# A helical minibinder against an acyl carrier protein

The starting design was a 75-residue minibinder that rested its first and third helices against an acyl carrier protein from Sandarakinorhabdus. All structures and binding effects described here came from computation rather than measurement.

Target sequence: MTLIDQIRDVFLTELGIPEEEFAPTLAYGAIPEWDSASHMVIVTALEERFGIMFESDELVELSTVARIEEALKAKGVEDGGAA

Starting design: SIDYRAIARRMIQVAEKLKERLGPDDPLYRQIEALITLLRDFLAEDDDDLDEEVKKELQRIFDSLVAILIQVAAQ

On helix 1, the binder's Ile7, Arg10 and Met11 gathered around the target's Met40. Arg10 also formed a salt bridge with target Glu47 and a hydrogen bond to the backbone of target Phe54. On either side, binder Ile2 met target Val41 and binder Val14 met target Ser56.

On helix 3, binder Gln59 and Asp63 hydrogen-bonded to the target's Ser36, with Gln59 also reaching its Asp35. Binder Phe62, Val66 and Ile70 together covered target Tyr28, Ser36 and Ala37, while binder Leu69 and Ala73 lay against target Val60. Each candidate was made from the current lead, initially this design, and compared with it.

## Helix 3 and the surface around target Ser36

With Met11→Val + Phe62→Ser + Ile70→Val present, the binder's hold on the target was predicted to loosen. The original side chains had touched the target at Met40, at Ser36 and Ala37, and at Tyr28, respectively. All three replacements were smaller, so lost packing was a plausible cause, but the candidate had no reliable pose and no single edit could be blamed.

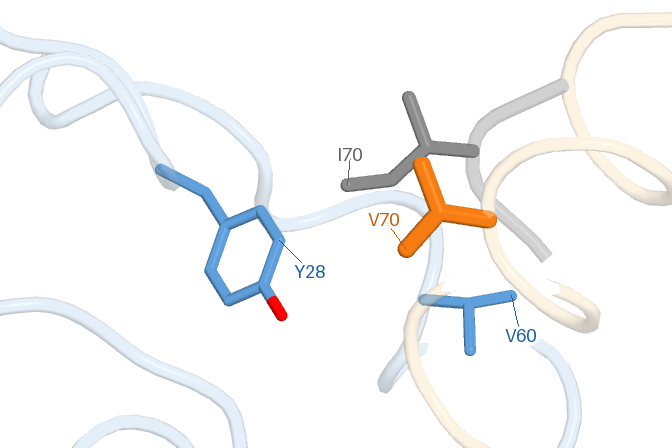
Ile70→Val near target Tyr28 and Val60, with the old side chain in gray, the new one in orange and target residues in blue. The close-ups each come from a single predicted structure, whose polar contacts are dashed; the text counts only contacts that most of the models share.

When Phe62→Asp was examined, predicted binding was greatly diminished. The candidate could not be placed with confidence. The phenyl ring had covered target Ser36 and Ala37, and a carboxylate there would probably be costly to bury, especially near the target's acidic Asp35.

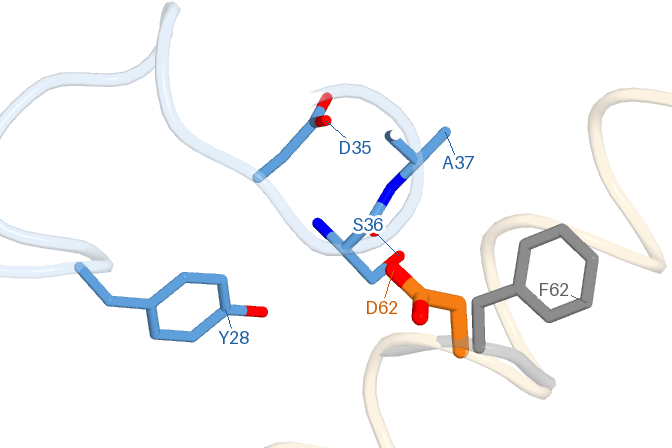
Phe62→Asp laid onto the earlier design's pose, beside target Tyr28, Asp35, Ser36 and Ala37.

For Val66→Phe, the predicted outcome was a gain of affinity. Valine had touched target Tyr28 and Ser36, whereas phenylalanine spanned Ser36, His39, Met40 and Val60. The ring appeared to fill a largely nonpolar space beyond the reach of a short side chain. This candidate became the current lead.

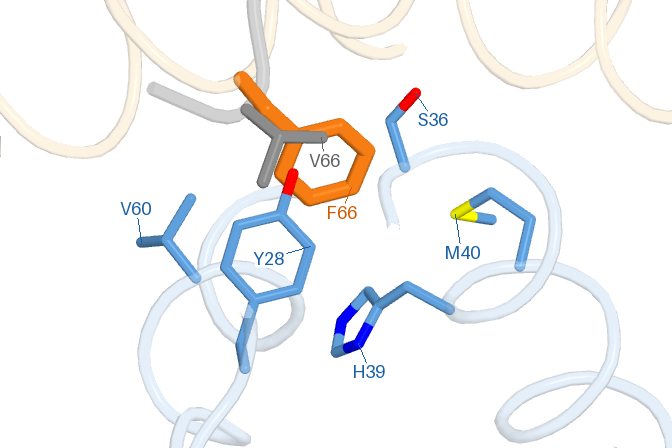
Val66→Phe among target Tyr28, Ser36, His39, Met40 and Val60.

Owing to Phe66→Gln, the modelled interaction was undermined. Glutamine touched only target Tyr28, giving up the ring's partners. Elsewhere, binder Lys17 reached target Ser56 and binder Gln59 gained a hydrogen bond to target Ser36, while binder Ile2 left target Val41. Taken with valine, the result suggested that the site rewarded a broad hydrophobic surface more than length alone.

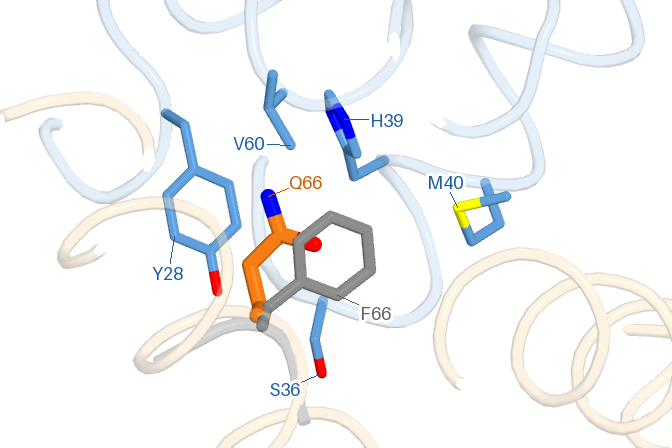
Phe66→Gln among target Tyr28, Ser36, His39, Met40 and Val60.

With Phe62→Thr in place, the binder's grip was expected to weaken. Packing against target Ala37 gave way to a hydrogen bond with target Ser36, and the binder's Leu18 and Arg21 engaged target Asp57, the latter through a salt bridge. These additions apparently did not repay the loss of the ring, perhaps because polar groups must give up bonds to water before pairing.

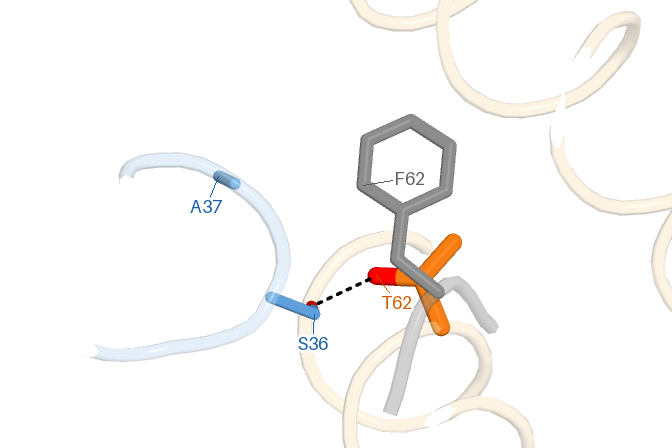
Phe62→Thr beside target Ser36 and Ala37.

Phe62→His was examined next, and computed binding fell sharply. No dependable pose emerged to show what became of the contact with target Ala37. Histidine retained a flat ring but was smaller and more polar, which suggested that ring shape without phenylalanine's hydrophobicity was insufficient.

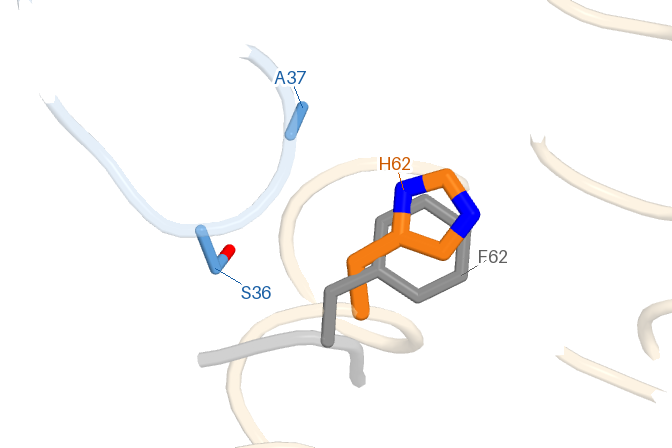
Phe62→His beside target Ser36 and Ala37.

The prediction for Asp63→Glu was a loss of affinity. Aspartate had held target Ser36 through both a backbone and a side-chain hydrogen bond. Glutamate kept the first, but its side chain merely leaned on the serine. Since the charge was unchanged, the extra methylene had probably carried the carboxylate out of position.

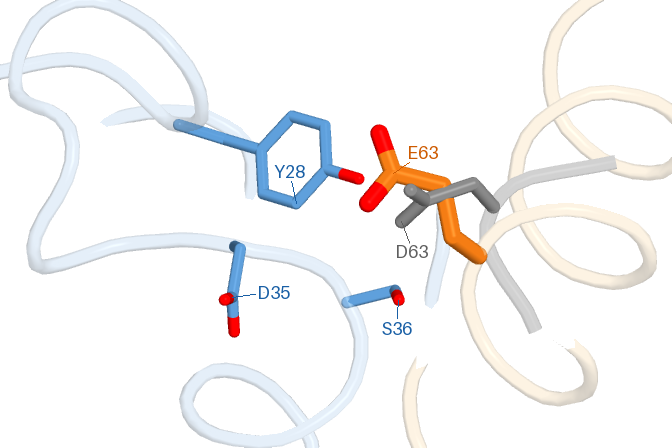
Asp63→Glu near target Tyr28, Asp35 and Ser36.

As a result of Asp63→Arg, the predicted interaction was severely weakened, and the binder's placement became uncertain. A short hydrogen-bond acceptor had been exchanged for a long, positively charged donor, which presumably could not reproduce aspartate's pairing with target Ser36.

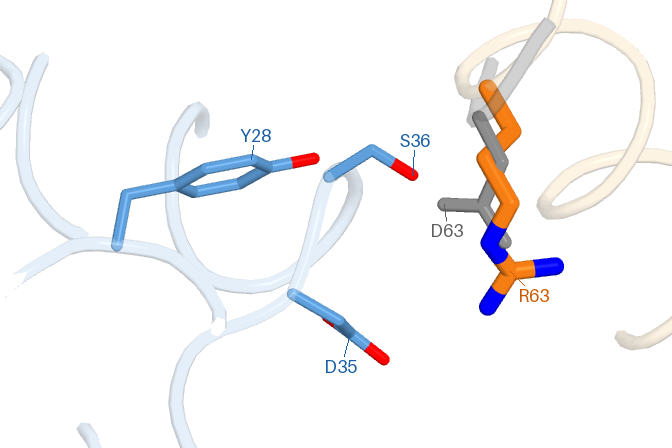
Asp63→Arg near target Tyr28, Asp35 and Ser36.

## Helices 1 and 2 and the surface around target Met40

Provided Tyr29→His was present, the binder's hold was predicted to tighten greatly. The position lay on helix 2, where neither side chain made steady contact with the target. Elsewhere, binder Ile7 gained target Val41, and binder Lys17 and Leu18 gained target Ser56. The binder also lost contacts, from Ile2 to target Val41, Arg10 to the target's Phe54 backbone, and Phe66 to target Met40. The helices may have settled differently, but the contacts did not explain so large an effect. The edit joined Phe66 in the current lead.

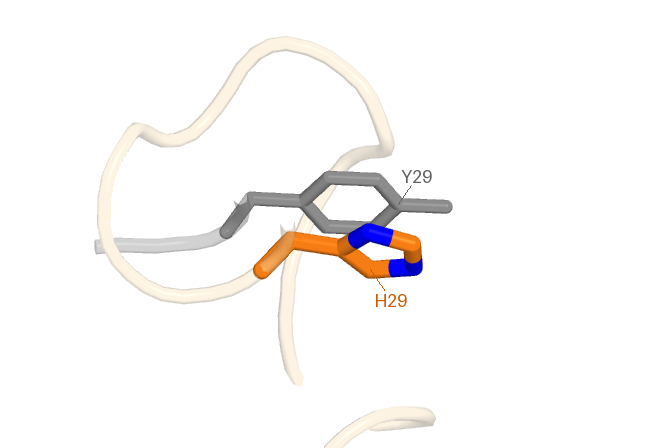
Tyr29→His, with no target residue near enough to be drawn.

When Arg10→Ile was tested, modelled binding was much reduced. Arginine had done two jobs, resting against target Met40 and pairing its charge with target Glu47. Isoleucine offered hydrocarbon but neither the reach nor the charge. The missing salt bridge was a likely cause, although there was no trustworthy pose to confirm it.

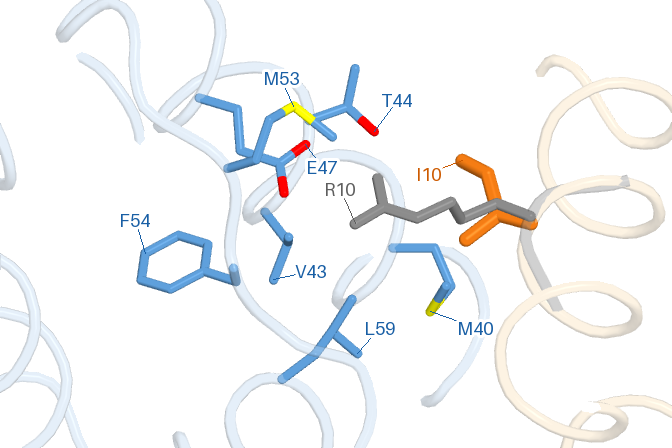
Arg10→Ile laid onto the earlier design's pose, among target residues including Met40, Thr44, Glu47 and Phe54.

For Ile7→Val + Met11→Phe + Arg30→Gln, the computed outcome was higher affinity. Binder Val7 kept target Ala37 and Met40 but released Val41, while binder Phe11 kept target Met40 and added Ser36. Position 30, on helix 2, had no lasting contact before or after. Binder Arg10 also gained a hydrogen bond to target Thr44, and binder Phe66 regained target Met40. A smaller residue one turn from a larger one may have improved the fit around that methionine, but the contributions could not be separated. All three edits were carried forward.

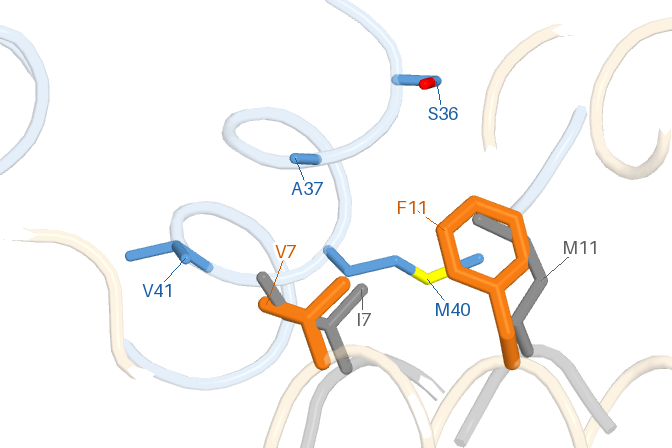
Ile7→Val + Met11→Phe against target Ser36, Ala37, Met40 and Val41.

## The flank from target Ser56 to Val60

Under Ile70→Arg, the modelled interaction was essentially undisturbed. Arginine preserved isoleucine's contact with target Val60 and added a hydrogen bond to its backbone, while binder Leu18 lost touch with that valine. The arginine's hydrocarbon stem seemed an adequate substitute, with gain and loss roughly cancelling. The current lead kept Ile70.

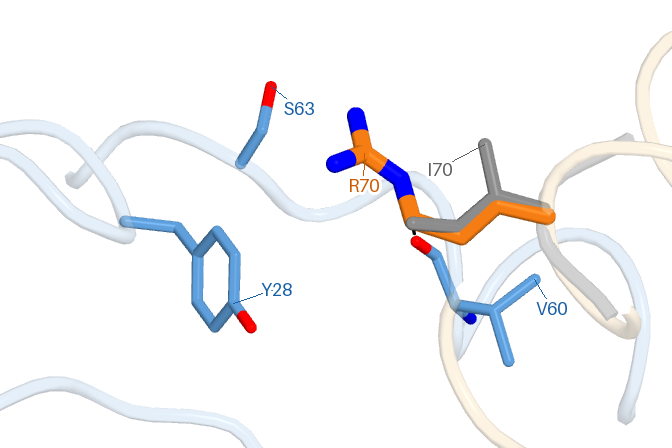
Ile70→Arg near target Tyr28, Val60 and Ser63.

With Val14→Leu present, the binder's hold was expected to loosen markedly. Leucine kept target Ser56 and added Leu59, and binder Ile2 and Leu69 picked up target Ser38 and Val60, respectively. One turn along helix 1, however, binder Leu18 lost target Ser56, Asp57 and Val60. The extra bulk may have propped the helix away from the surface, buying a local contact at its neighbour's expense.

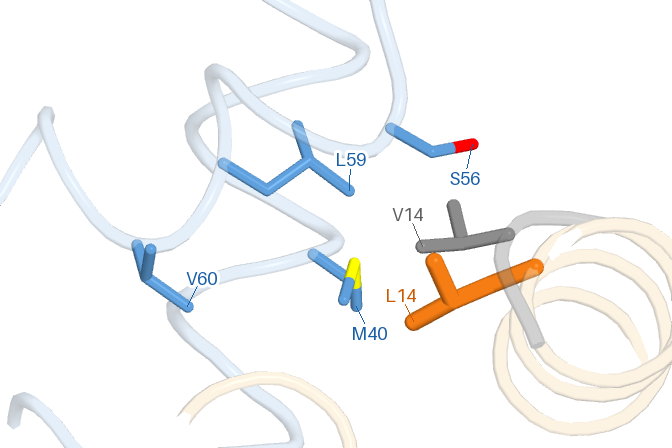
Val14→Leu among target Met40, Ser56, Leu59 and Val60.

Leu69→Arg was then examined, and predicted binding was strongly diminished. Leucine had only grazed target Val60, whereas arginine lay against it. Binder Arg10 and Val14 gained target Leu59, but the links from binder Val7, Arg10 and Lys17 to target Ala37, Thr44 and Ser56, respectively, disappeared. Accommodating a long, charged side chain on helix 3 apparently disturbed the seating of helix 1.

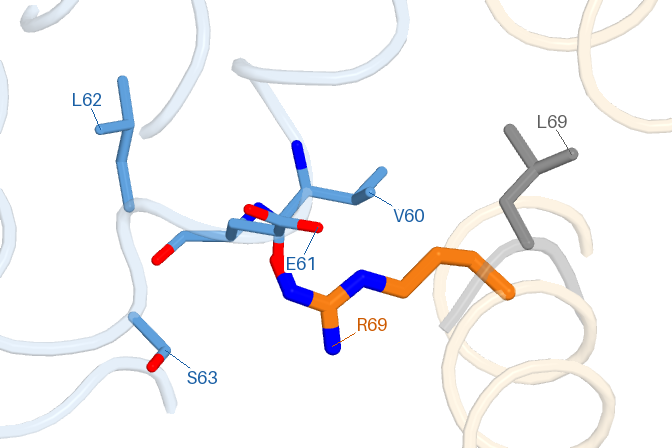
Leu69→Arg, with the old binder laid onto the new pose, near target Val60, Glu61, Leu62 and Ser63.

## The centre of the interface and its surroundings

For Phe11→Ile, the predicted result was lower affinity. Isoleucine touched target Met40 but no longer reached Ser36. Binder Arg10 traded its hydrogen bond to target Thr44 for one to the Phe54 backbone and, with binder Val14, met target Leu59. Binder Leu18 and Arg21 lost packing against target Ser56 and Asp57, respectively. This single edit supported a role for the ring in bridging target Ser36 and Met40, though it did not show that Phe11 alone had produced the earlier gain.

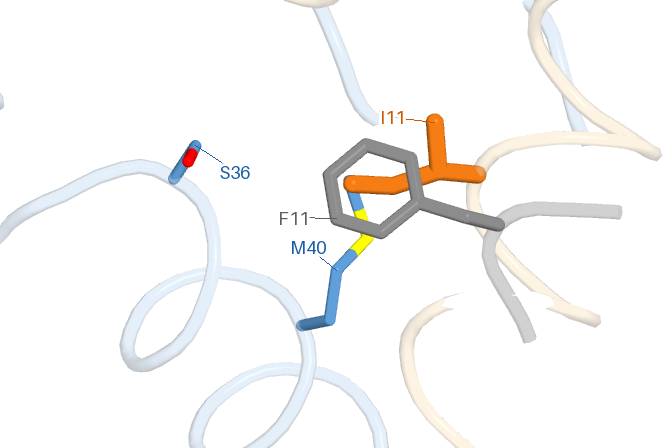
Phe11→Ile beside target Ser36 and Met40.

Owing to Arg21→Leu + Phe62→Gln + Asp63→Glu, the computed interaction was weakened. Position 21 lost its packing and salt bridge with target Asp57, and Gln62 only brushed target Ser36 and Ala37, where the ring had rested on the alanine. Glu63 hydrogen-bonded to target Tyr28 and Ser36 but brought its negative charge close to target Asp35, while binder Gln59 lost its bond to Ser36. Each edit carried a plausible cost, and their shares remained unresolved.

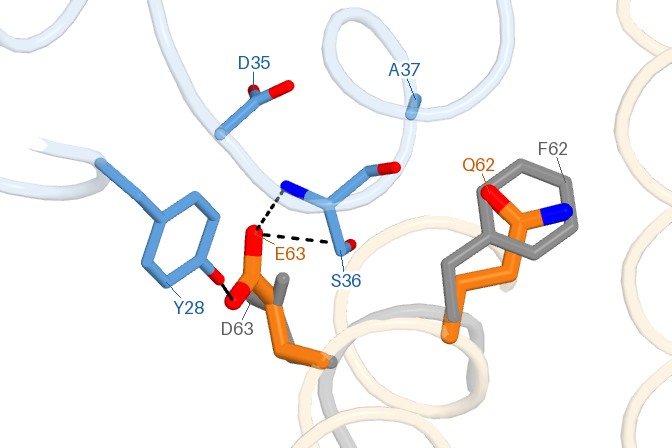
Phe62→Gln + Asp63→Glu near target Tyr28, Asp35, Ser36 and Ala37.

With Ile61→Thr in place, the binder's hold was predicted to stay about the same. Although this helix 3 position adjoined the binder's Phe62, neither side chain engaged the target consistently, which probably explained the tolerance. The edit was not retained.

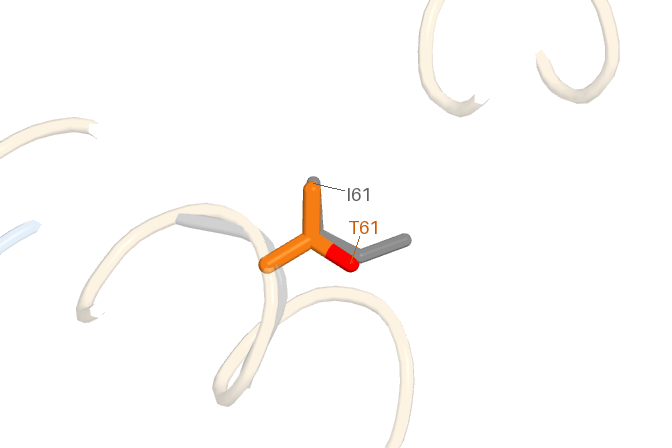
Ile61→Thr, with no target residue close enough to appear.

## The interface as a whole

The best design overall carried Ile7→Val + Met11→Phe + Tyr29→His + Arg30→Gln + Val66→Phe. Its predicted binding was far better than that of the starting design, and its interface was modelled with confidence.

Final design: SIDYRAVARRFIQVAEKLKERLGPDDPLHQQIEALITLLRDFLAEDDDDLDEEVKKELQRIFDSLFAILIQVAAQ

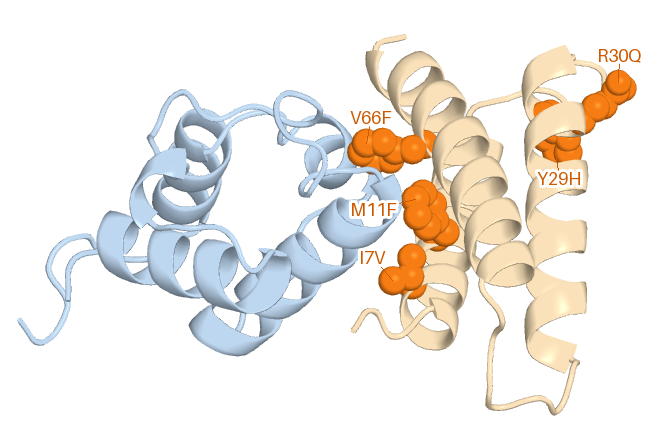
The whole final complex, with the target in pale blue, the binder in pale orange and side chains that differ from the start as orange spheres.

The predictions favored a hydrophobic, aromatic centre. Phenylalanine at binder position 66 spanned target Tyr28, Ser36, His39, Met40 and Val60, another at 11 covered target Ser36 and Met40, and a third at 62 rested on target Ala37. Aliphatic side chains completed the fit, with binder Val7 against target Ala37 and Met40, a compact Val14 against target Ser56, and Leu18 across target Ser56, Asp57 and Val60.

Around that centre, they favored polar partners of suitable length and charge. Binder Asp63 and Gln59 hydrogen-bonded to target Ser36, and arginines at binder positions 10 and 21 paired with target Glu47 and Asp57, respectively. Histidine was strongly preferred to tyrosine at binder position 29, for reasons the contacts left open, while positions 61 and 70 tolerated threonine and arginine, respectively.

The predictions argued against smaller or more polar replacements for the three phenylalanines, a longer side chain at 63, removal of the arginine at 10, extra bulk at 14 and arginine at 69. They also favored judging each new contact together with whatever it displaced elsewhere in the interface.